Mutating a nanobody against a bacterial YCII-related protein

The starting design was a 118-residue nanobody that lay against a helix of its target, a bacterial YCII-related domain-containing protein, with its CDR3 loop reaching across to the neighbouring strands. All structures and binding changes described here came from a computational model, and none was observed experimentally.

Target: MRVMVIVKATADSEAGLMPAPDLVAAMGRFNEDLAAAGLLLAGEGVQPSSKGVRIAFDGPARSLAQGPFFPSEDLLAGFWLWQVKDLDEAVAWARRCPNPMPGPSVIEIRPLYEEADFA

Starting nanobody: QVQLVQSGGGLVQAGGSLRLSCAASVRIPLDYLMGWYRQAPGKQRELVADIVGDGNTDYADSGKGRFTISRDNAKNTVYLQMNRLKPEDTAVYYCHALGSMFRSERAWGQGTQVTVSS

Folding the sequences together gives this model.
């Protein structure tokens, strides 16, 4: 199964604070472990929501909102796409991840729809 | 999009030294994990050494104390200095680049043969 692994934003990431060198090193080695195990399909860091836009759909209406957006915990700072056996494997790998933020943070794991989910 | 071009392999007697080079086609950000892997015939590809930033290094036990990874950011080049080579070090050596902080961009060098004769 494939899962999206979402690193939720924090106030620090939304403020554009860059990660410390030691965190970059730890996260790089974690990425290498994922790649070596064959799980790593994709991943990117995203910029703060202040650089983003939302387009709201309501019937024929399309309204634009320029960031920043709130609250931070509803936003993302980055994501991966992993190929795993099941959700338990994804959770086990995520528990091994260094904390990707300088303070308390959240990783959210969401299974992707697969072809078998469509009848 | 990063292309990695390797050089510096070859045949050497046991106890000798070689320096492998890996030049990138573009500037590699300091937050990329750069490294060297090797693969002997019939074996799985294994990590030899990696480096991130300008000095955060890690070494596999097989080469610890004999191998040194280094990085020249001005030349976009990563080096593996291999000293006191043994026949067991005979393999194809691959340069590798992998993004950090959720980036999955990945590149491999073309491979270079290192052969250590007894």
């Amino acid at each position: 199964m494939r899962v999206m692994v979402i690193v939720k934003a924090t106030a620090d990431s939304e403020a554009g604070l860059m990660p410390a060198p030691d965190l970059v090193a730890a996260m790089g080695r974690f990425n290498e472990d994922l790649a070596a195990a064959g799980l790593l399909l994709a991943g990117e860091g995203v910029q703060p929501s202040s650089k983003g836009v939302r387009i709201a759909f309501d019937g024929p209406a399309r309204s634009l909102a320029q960031g920043p957006f709130f609250p931070s915990e509803d936003l993302l700072a980055g994501f991966w796409l992993w190929q795993v056996k099941d959700l338990d494997e994804a959770v086990a790998w995520a528990r091994r991840c260094p904390n990707p933020m300088p303070g308390p943070s959240v990783i959210e794991i969401r299974p992707l729809y697969e072809e078998a989910d469509f009848a | 999009q990063v292309q990695l071009v390797q050089s510096g392999g070859g045949l050497v007697q046991a106890g000798g030294s070689l320096r492998l080079s890996c030049a990138a086609s573009v500037r590699i950000p300091l937050d990329y994990l750069m490294g060297w892997y090797r693969q002997a015939p019939g074996k799985q590809r294994e990590l030899v050494a990696d480096i991130v930033g300008d000095g955060n290094t890690d070494y596999a036990d097989s080469g610890k104390g004999r191998f040194t990874i280094s990085r020249d950011n001005a030349k976009n080049t990563v080096y593996l200095q291999m000293n006191r080579l043994k026949p067991e070090d005979t393999a194809v050596y691959y340069c590798h680049a992998l993004g950090s902080m959720f980036r999955s961009e990945r590149a491999w060098g073309q491979g270079t043969q290192v052969t250590v004769s007894s």

Residues are numbered sequentially along each chain, not by an antibody scheme. In CDR3, the nanobody's M101 rested on target P19, L23, V24 and M27, while F102 lay among target V7, M27, E44, G78, W80 and P100. The nanobody's L33, Y37, L47 and D50 gathered around R29 and E32 on the target helix. Each trial mutated the working design, meaning the best one up to that point.

In the first trial, variant L33R gave a probable loss in predicted affinity. This CDR1 leucine had packed against target G28, R29 and E32, and with arginine there was no reliable pose. A positive charge might suit E32, but it may also have been repelled by R29. The mutation was not kept.

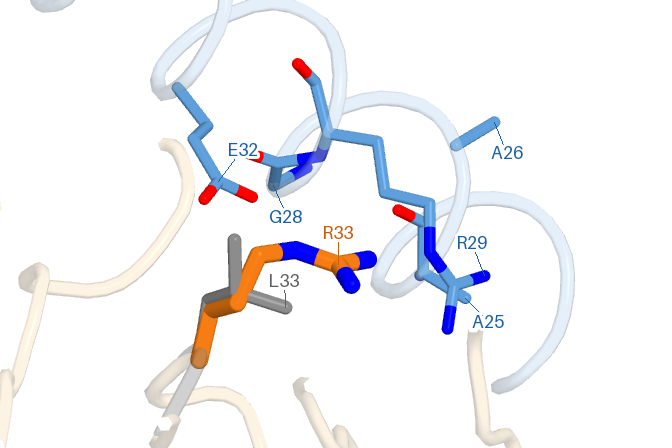
L33R laid onto the earlier pose near target G28, R29 and E32, with the old side chain gray, the new one orange and target residues blue. These views use one predicted model apiece and draw its polar contacts as dashes; the text goes by what most predictions agree on, which may be fewer bonds.

As a result of D58N+S100T+M101F, predicted affinity held about level. In CDR2, N58 leaned more fully on target R29. In CDR3, T100 packed against target V24 and G28 but lost the serine's hydrogen bonding to their backbone. F101 kept the methionine's partners and added target P100, which the nanobody's F102 gave up while gaining target F79. These exchanges may have cancelled out, and the working design stayed as it was.

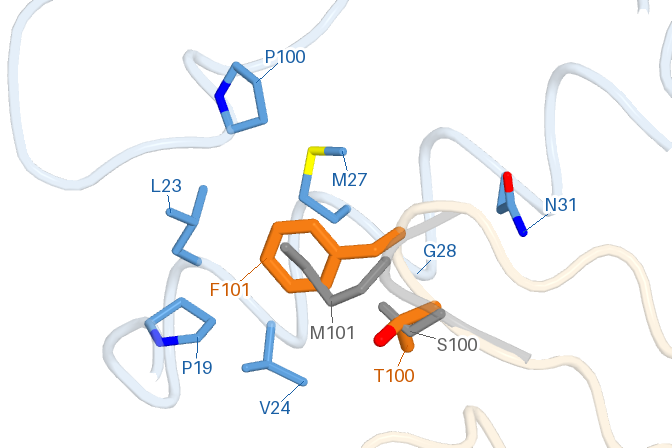
M101F and S100T beside target P19, L23, V24, M27, G28 and P100.

The L98P+F102H mutant was expected to bind less avidly than the working design. L98 had packed on target N31 and E32, and F102 had occupied a largely nonpolar site by the strands. The mutant could not be placed with confidence and was dropped. Proline could have distorted CDR3, or the more polar histidine could have suited that site poorly.

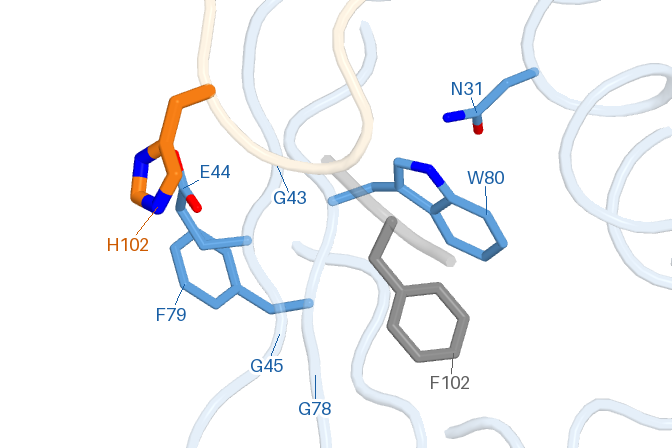
F102H laid onto the earlier pose near target G43, E44, G45 and W80.

Variant D50Y+F102S+S104V showed a loss in predicted affinity and was discarded. With no dependable pose, only the old contacts offered clues. D50Y removed the charge behind a salt bridge to target R29, F102S removed the aromatic ring, and S104V removed a hydroxyl that had bonded to the backbone of target G43. Any of them could have contributed.

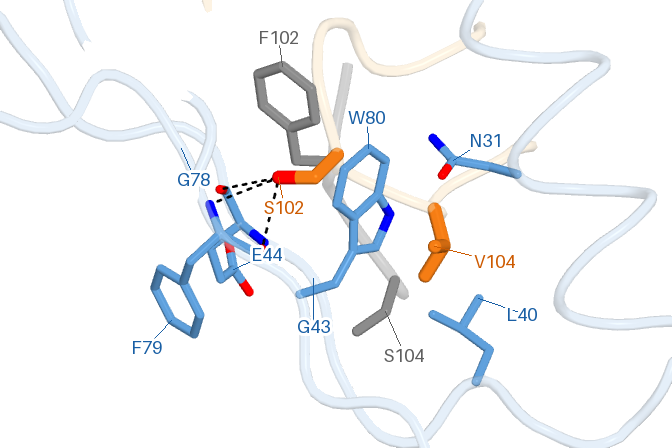
F102S and S104V with target L40, G43, E44 and W80.

With M101V+F102S, computed affinity decreased, and the placement was again uncertain. Both mutations shortened hydrophobic side chains at the tip of CDR3, plausibly leaving too little to cover target L23, M27, V7 and W80. The starting sequence remained the working design.

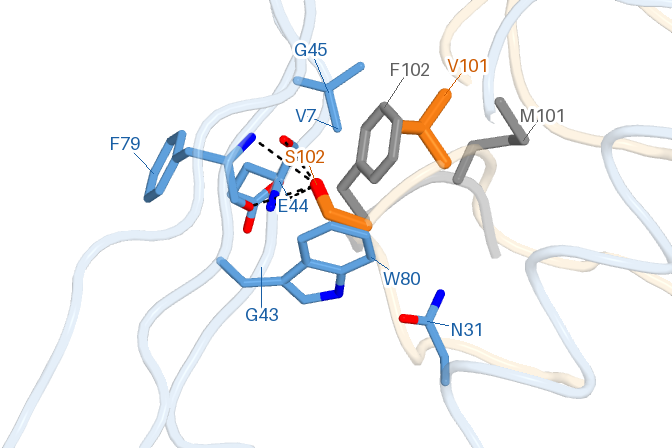
F102S and M101V with target V7, N31, E44 and W80.

The V52L+F102W+S104T mutant was predicted to bind more avidly than the working design, and replaced it. The pose shifted. In CDR2, L52 met target P21 and V24, where valine had touched A25. W102 stayed on target V7, E44, G78 and W80, added G43 and G45, and made a backbone hydrogen bond to W80. T104 left target L40, A42 and G43 for N31 and E32.

Elsewhere, the nanobody's L33 moved from target R29 and E32 to P21, V24 and A25, and its Y37 lost a hydrogen bond to E32. Bringing leucines onto the nonpolar start of the helix may have helped, but no single mutation could be credited.

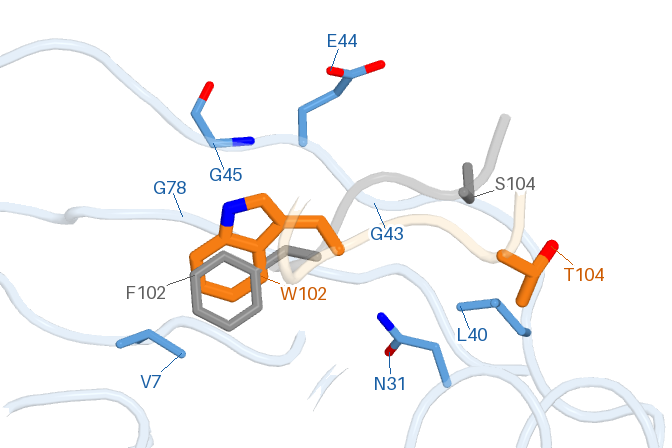
F102W and S104T with target V7, N31, L40, G43, E44 and G45.

Variant W102F+R103P+T104E produced a large loss in predicted affinity, had no trustworthy pose and was set aside. W102 had lain on the target's strands. R103 had formed a salt bridge with target E44 and a backbone hydrogen bond to N31, and T104 had rested on N31 and E32. Removing a positive charge and adding a negative one near these glutamates was a plausible cause, as was proline's restricted backbone.

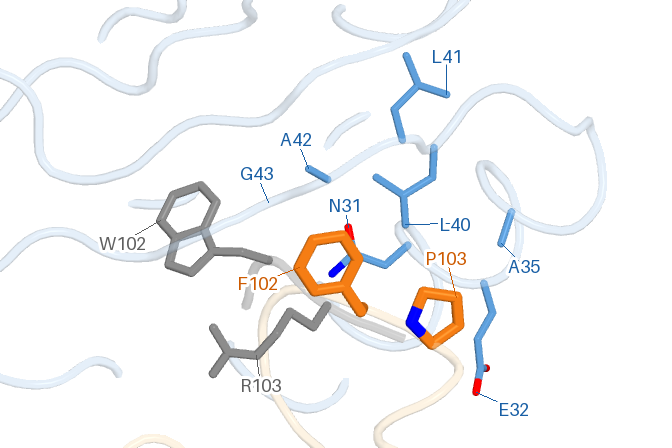
W102F and R103P laid onto the earlier pose near target N31, E32, L40 and G43.

As a result of L33M, modelled affinity decreased, so the leucine stayed. Methionine touched the same target residues, P21, V24 and A25, and the contacts did not explain the difference.

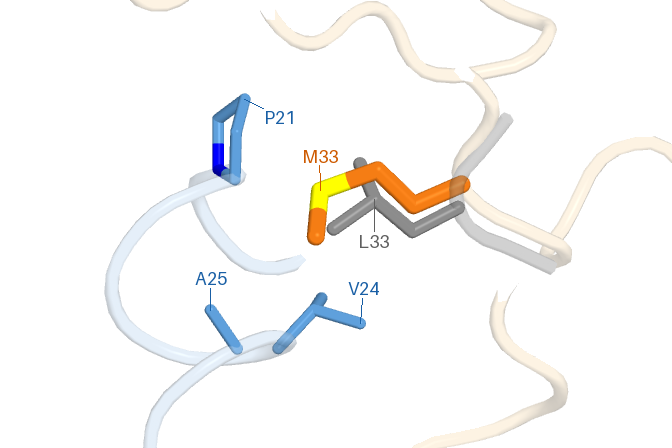
L33M against target P21, V24 and A25.

The S100G+W102F mutant was expected to bind more avidly and became the working design. S100 had only grazed target N31, and G100 only grazed V24, so any benefit from glycine may have come through the shape of the loop. F102 kept the tryptophan's packing partners and added target F79, though the backbone bond to W80 was absent. The two effects could not be separated, but W102F now looked an unlikely culprit for the loss with R103P+T104E.

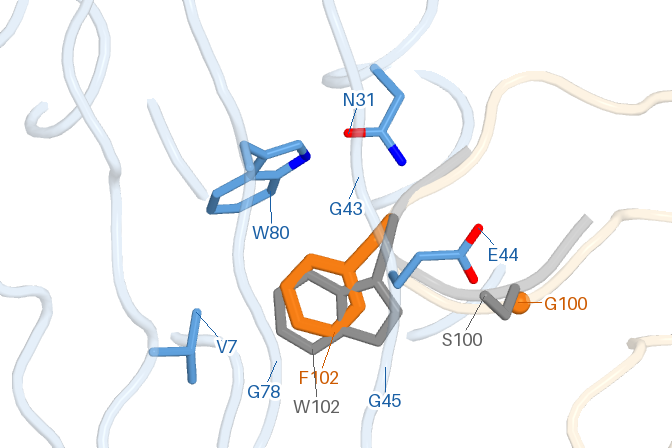
W102F and S100G with target V7, N31, E44, G78 and W80.

Variant R106G gave a loss in predicted affinity and was not kept. This CDR3 arginine had formed a salt bridge with target E32, whereas glycine made no lasting contact. Because the mutation came alone, it was good evidence for the arginine's value, most likely through that charge pairing.

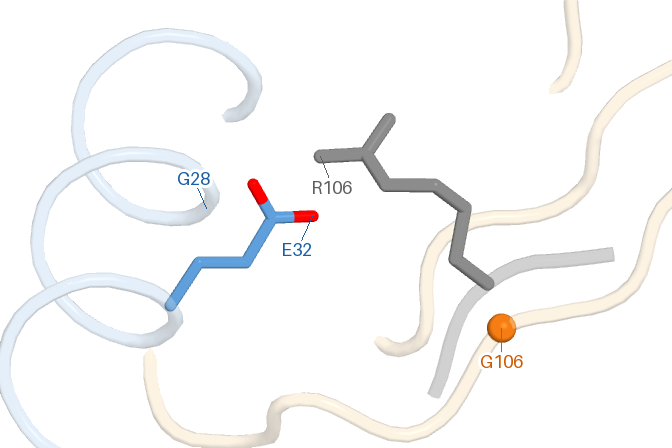
R106G near target G28 and E32.

Following F102Y, computed affinity held roughly steady. Tyrosine covered much the same target surface, losing F79 and gaining a backbone hydrogen bond to W80. The site apparently had room for a hydroxyl without rewarding it, and the working design kept phenylalanine.

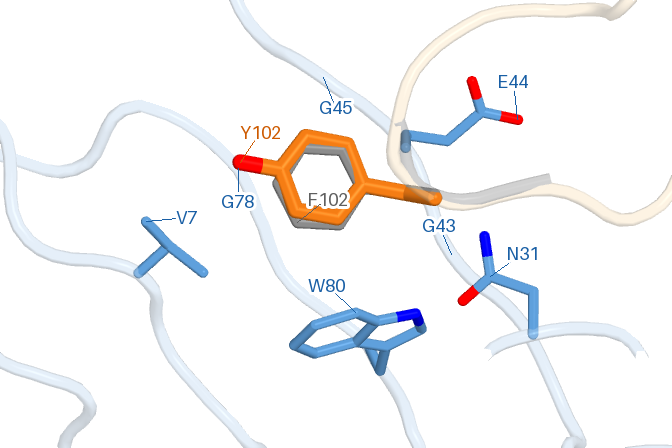
F102Y with target V7, G43, E44, G45, G78 and W80.

The N56V+T57Y+M101W mutant was predicted to bind far less avidly than the working design, and was rejected. In CDR2, N56 had packed on target P21, which T57 only brushed. M101 had fitted among target P19, L23, V24, M27 and P100. Tryptophan may have been too bulky there, though without a credible pose the CDR2 mutations remained suspects too.

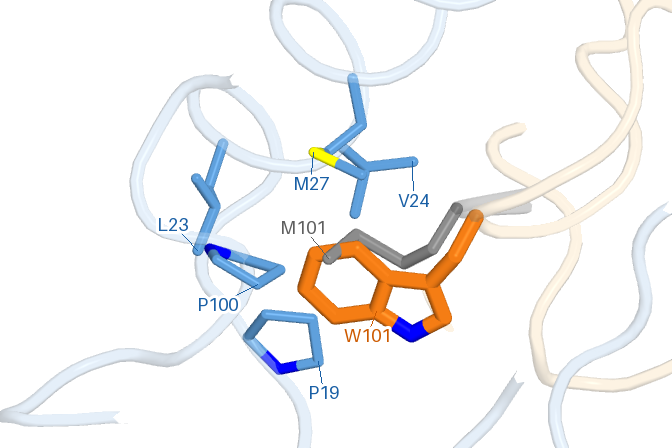
M101W among target P19, L23, V24, M27 and P100.

Variant M101Y+R103S showed a large loss in predicted affinity and no settled placement, so it too was dropped. Tyrosine brought a polar hydroxyl to the methionine's greasy site, while serine could not replace the arginine's salt bridge to target E44. Since phenylalanine at 101 had been tolerated in an earlier combination, an aromatic ring alone was not an obvious explanation.

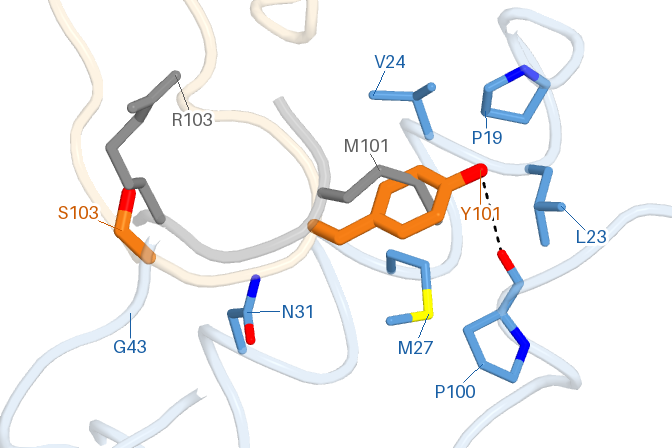
M101Y and R103S with target P19, L23, M27, N31 and G43.

As a result of L52G+D54N+F102S, modelled affinity decreased sharply, leaving the working design unchanged. In that design's model, L52 had lain on target M18 and P19, D54 on M18, and F102 across the strands. The mutant had no convincing pose. Stripping hydrophobic side chains from both CDR2 and CDR3 probably removed too much packing.

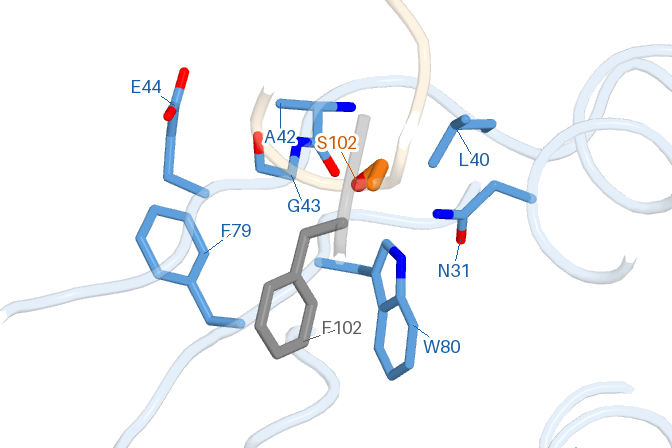
F102S laid onto the earlier pose near target G43, E44, F79 and W80.

The D54T mutant was expected to bind less avidly than the working design, which kept its aspartate. Both side chains packed on target M18, so the contacts gave no reason for the drop.

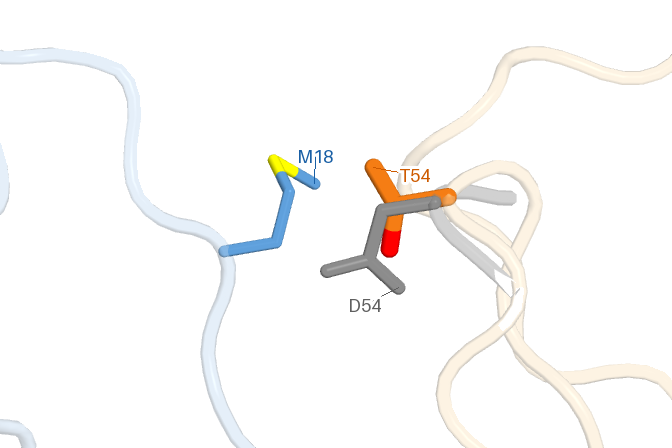
D54T beside target M18.

Variant L98Q brought a gain in predicted affinity and was carried forward. In the shifted pose, this CDR3 leucine had packed against target V24 and G28. Glutamine still packed on V24 and also hydrogen-bonded to its backbone. A side chain with a nonpolar stem and a polar tip seemed to suit this stretch of helix, where a backbone group was within reach.

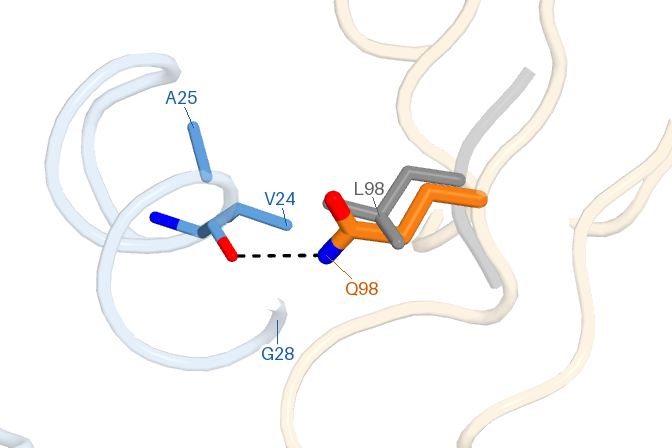
L98Q beside target V24, A25 and G28.

With L33I+G100I, computed affinity decreased greatly, and the variant was discarded without a reliable pose. L33 had packed on target P21, V24 and A25, while G100 had only skimmed V24. Isoleucine branches close to the backbone, which may have spoiled the fit at 33 or crowded the loop at 100.

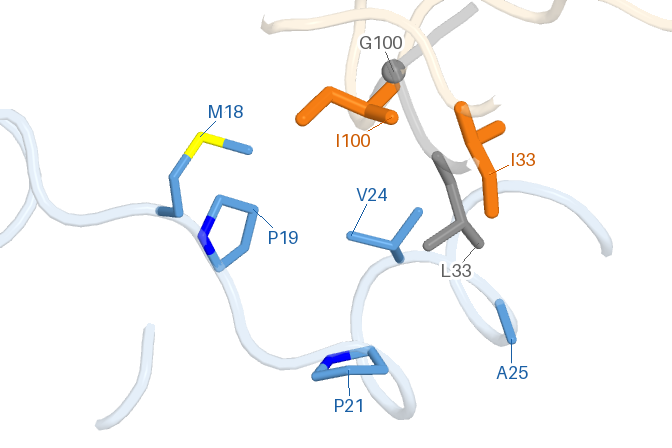
L33I and G100I near target P19, P21, V24 and A25.

The best design overall was the one reached with L98Q. It differed from the start by V52L+L98Q+S100G+S104T, position 102 having returned to phenylalanine. It was predicted to bind far better than the starting nanobody, and its modelled interface was a confident one.

Final nanobody: QVQLVQSGGGLVQAGGSLRLSCAASVRIPLDYLMGWYRQAPGKQRELVADILGDGNTDYADSGKGRFTISRDNAKNTVYLQMNRLKPEDTAVYYCHAQGGMFRTERAWGQGTQVTVSS

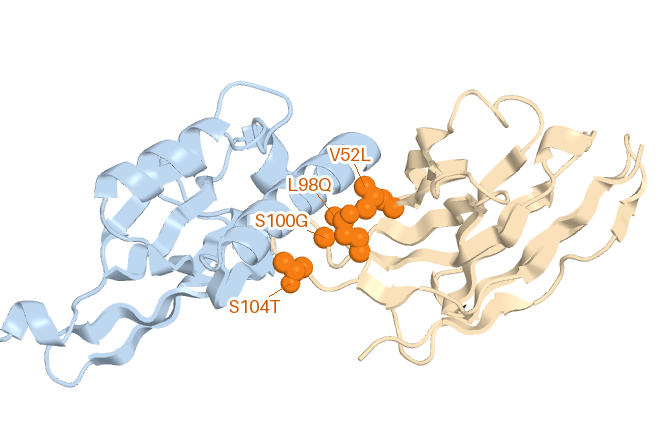
The whole final complex, with the target pale blue, the nanobody pale orange and the side chains that differ from the start as orange spheres.

For this target, the predictions favored a hydrophobic CDR3 tip. Methionine at nanobody position 101 covered target P19, L23, V24, M27 and P100, and an aromatic ring at 102 lay against target V7, G43 to G45 and G78 to W80. Phenylalanine and tyrosine served about equally at 102. At the start of the target helix, the predictions favored leucines at 33 and 52 over P21 and V24, with glutamine at 98 bonding to the V24 backbone. Arginines at 103 and 106 paired with target E44 and E32. Aspartate at 54, glycine at 100 and threonine at 104 completed the preferred set.

The clearest things to avoid were R106G, L33M and D54T, each of which lowered predicted affinity alone, and probably L33R. Serine or histidine at 102, valine, tyrosine or tryptophan at 101, proline in CDR3, isoleucine at 33 or 100, and replacement of R103 all appeared in variants predicted to bind more weakly. Those were tested only alongside other mutations, so the case against each was less certain.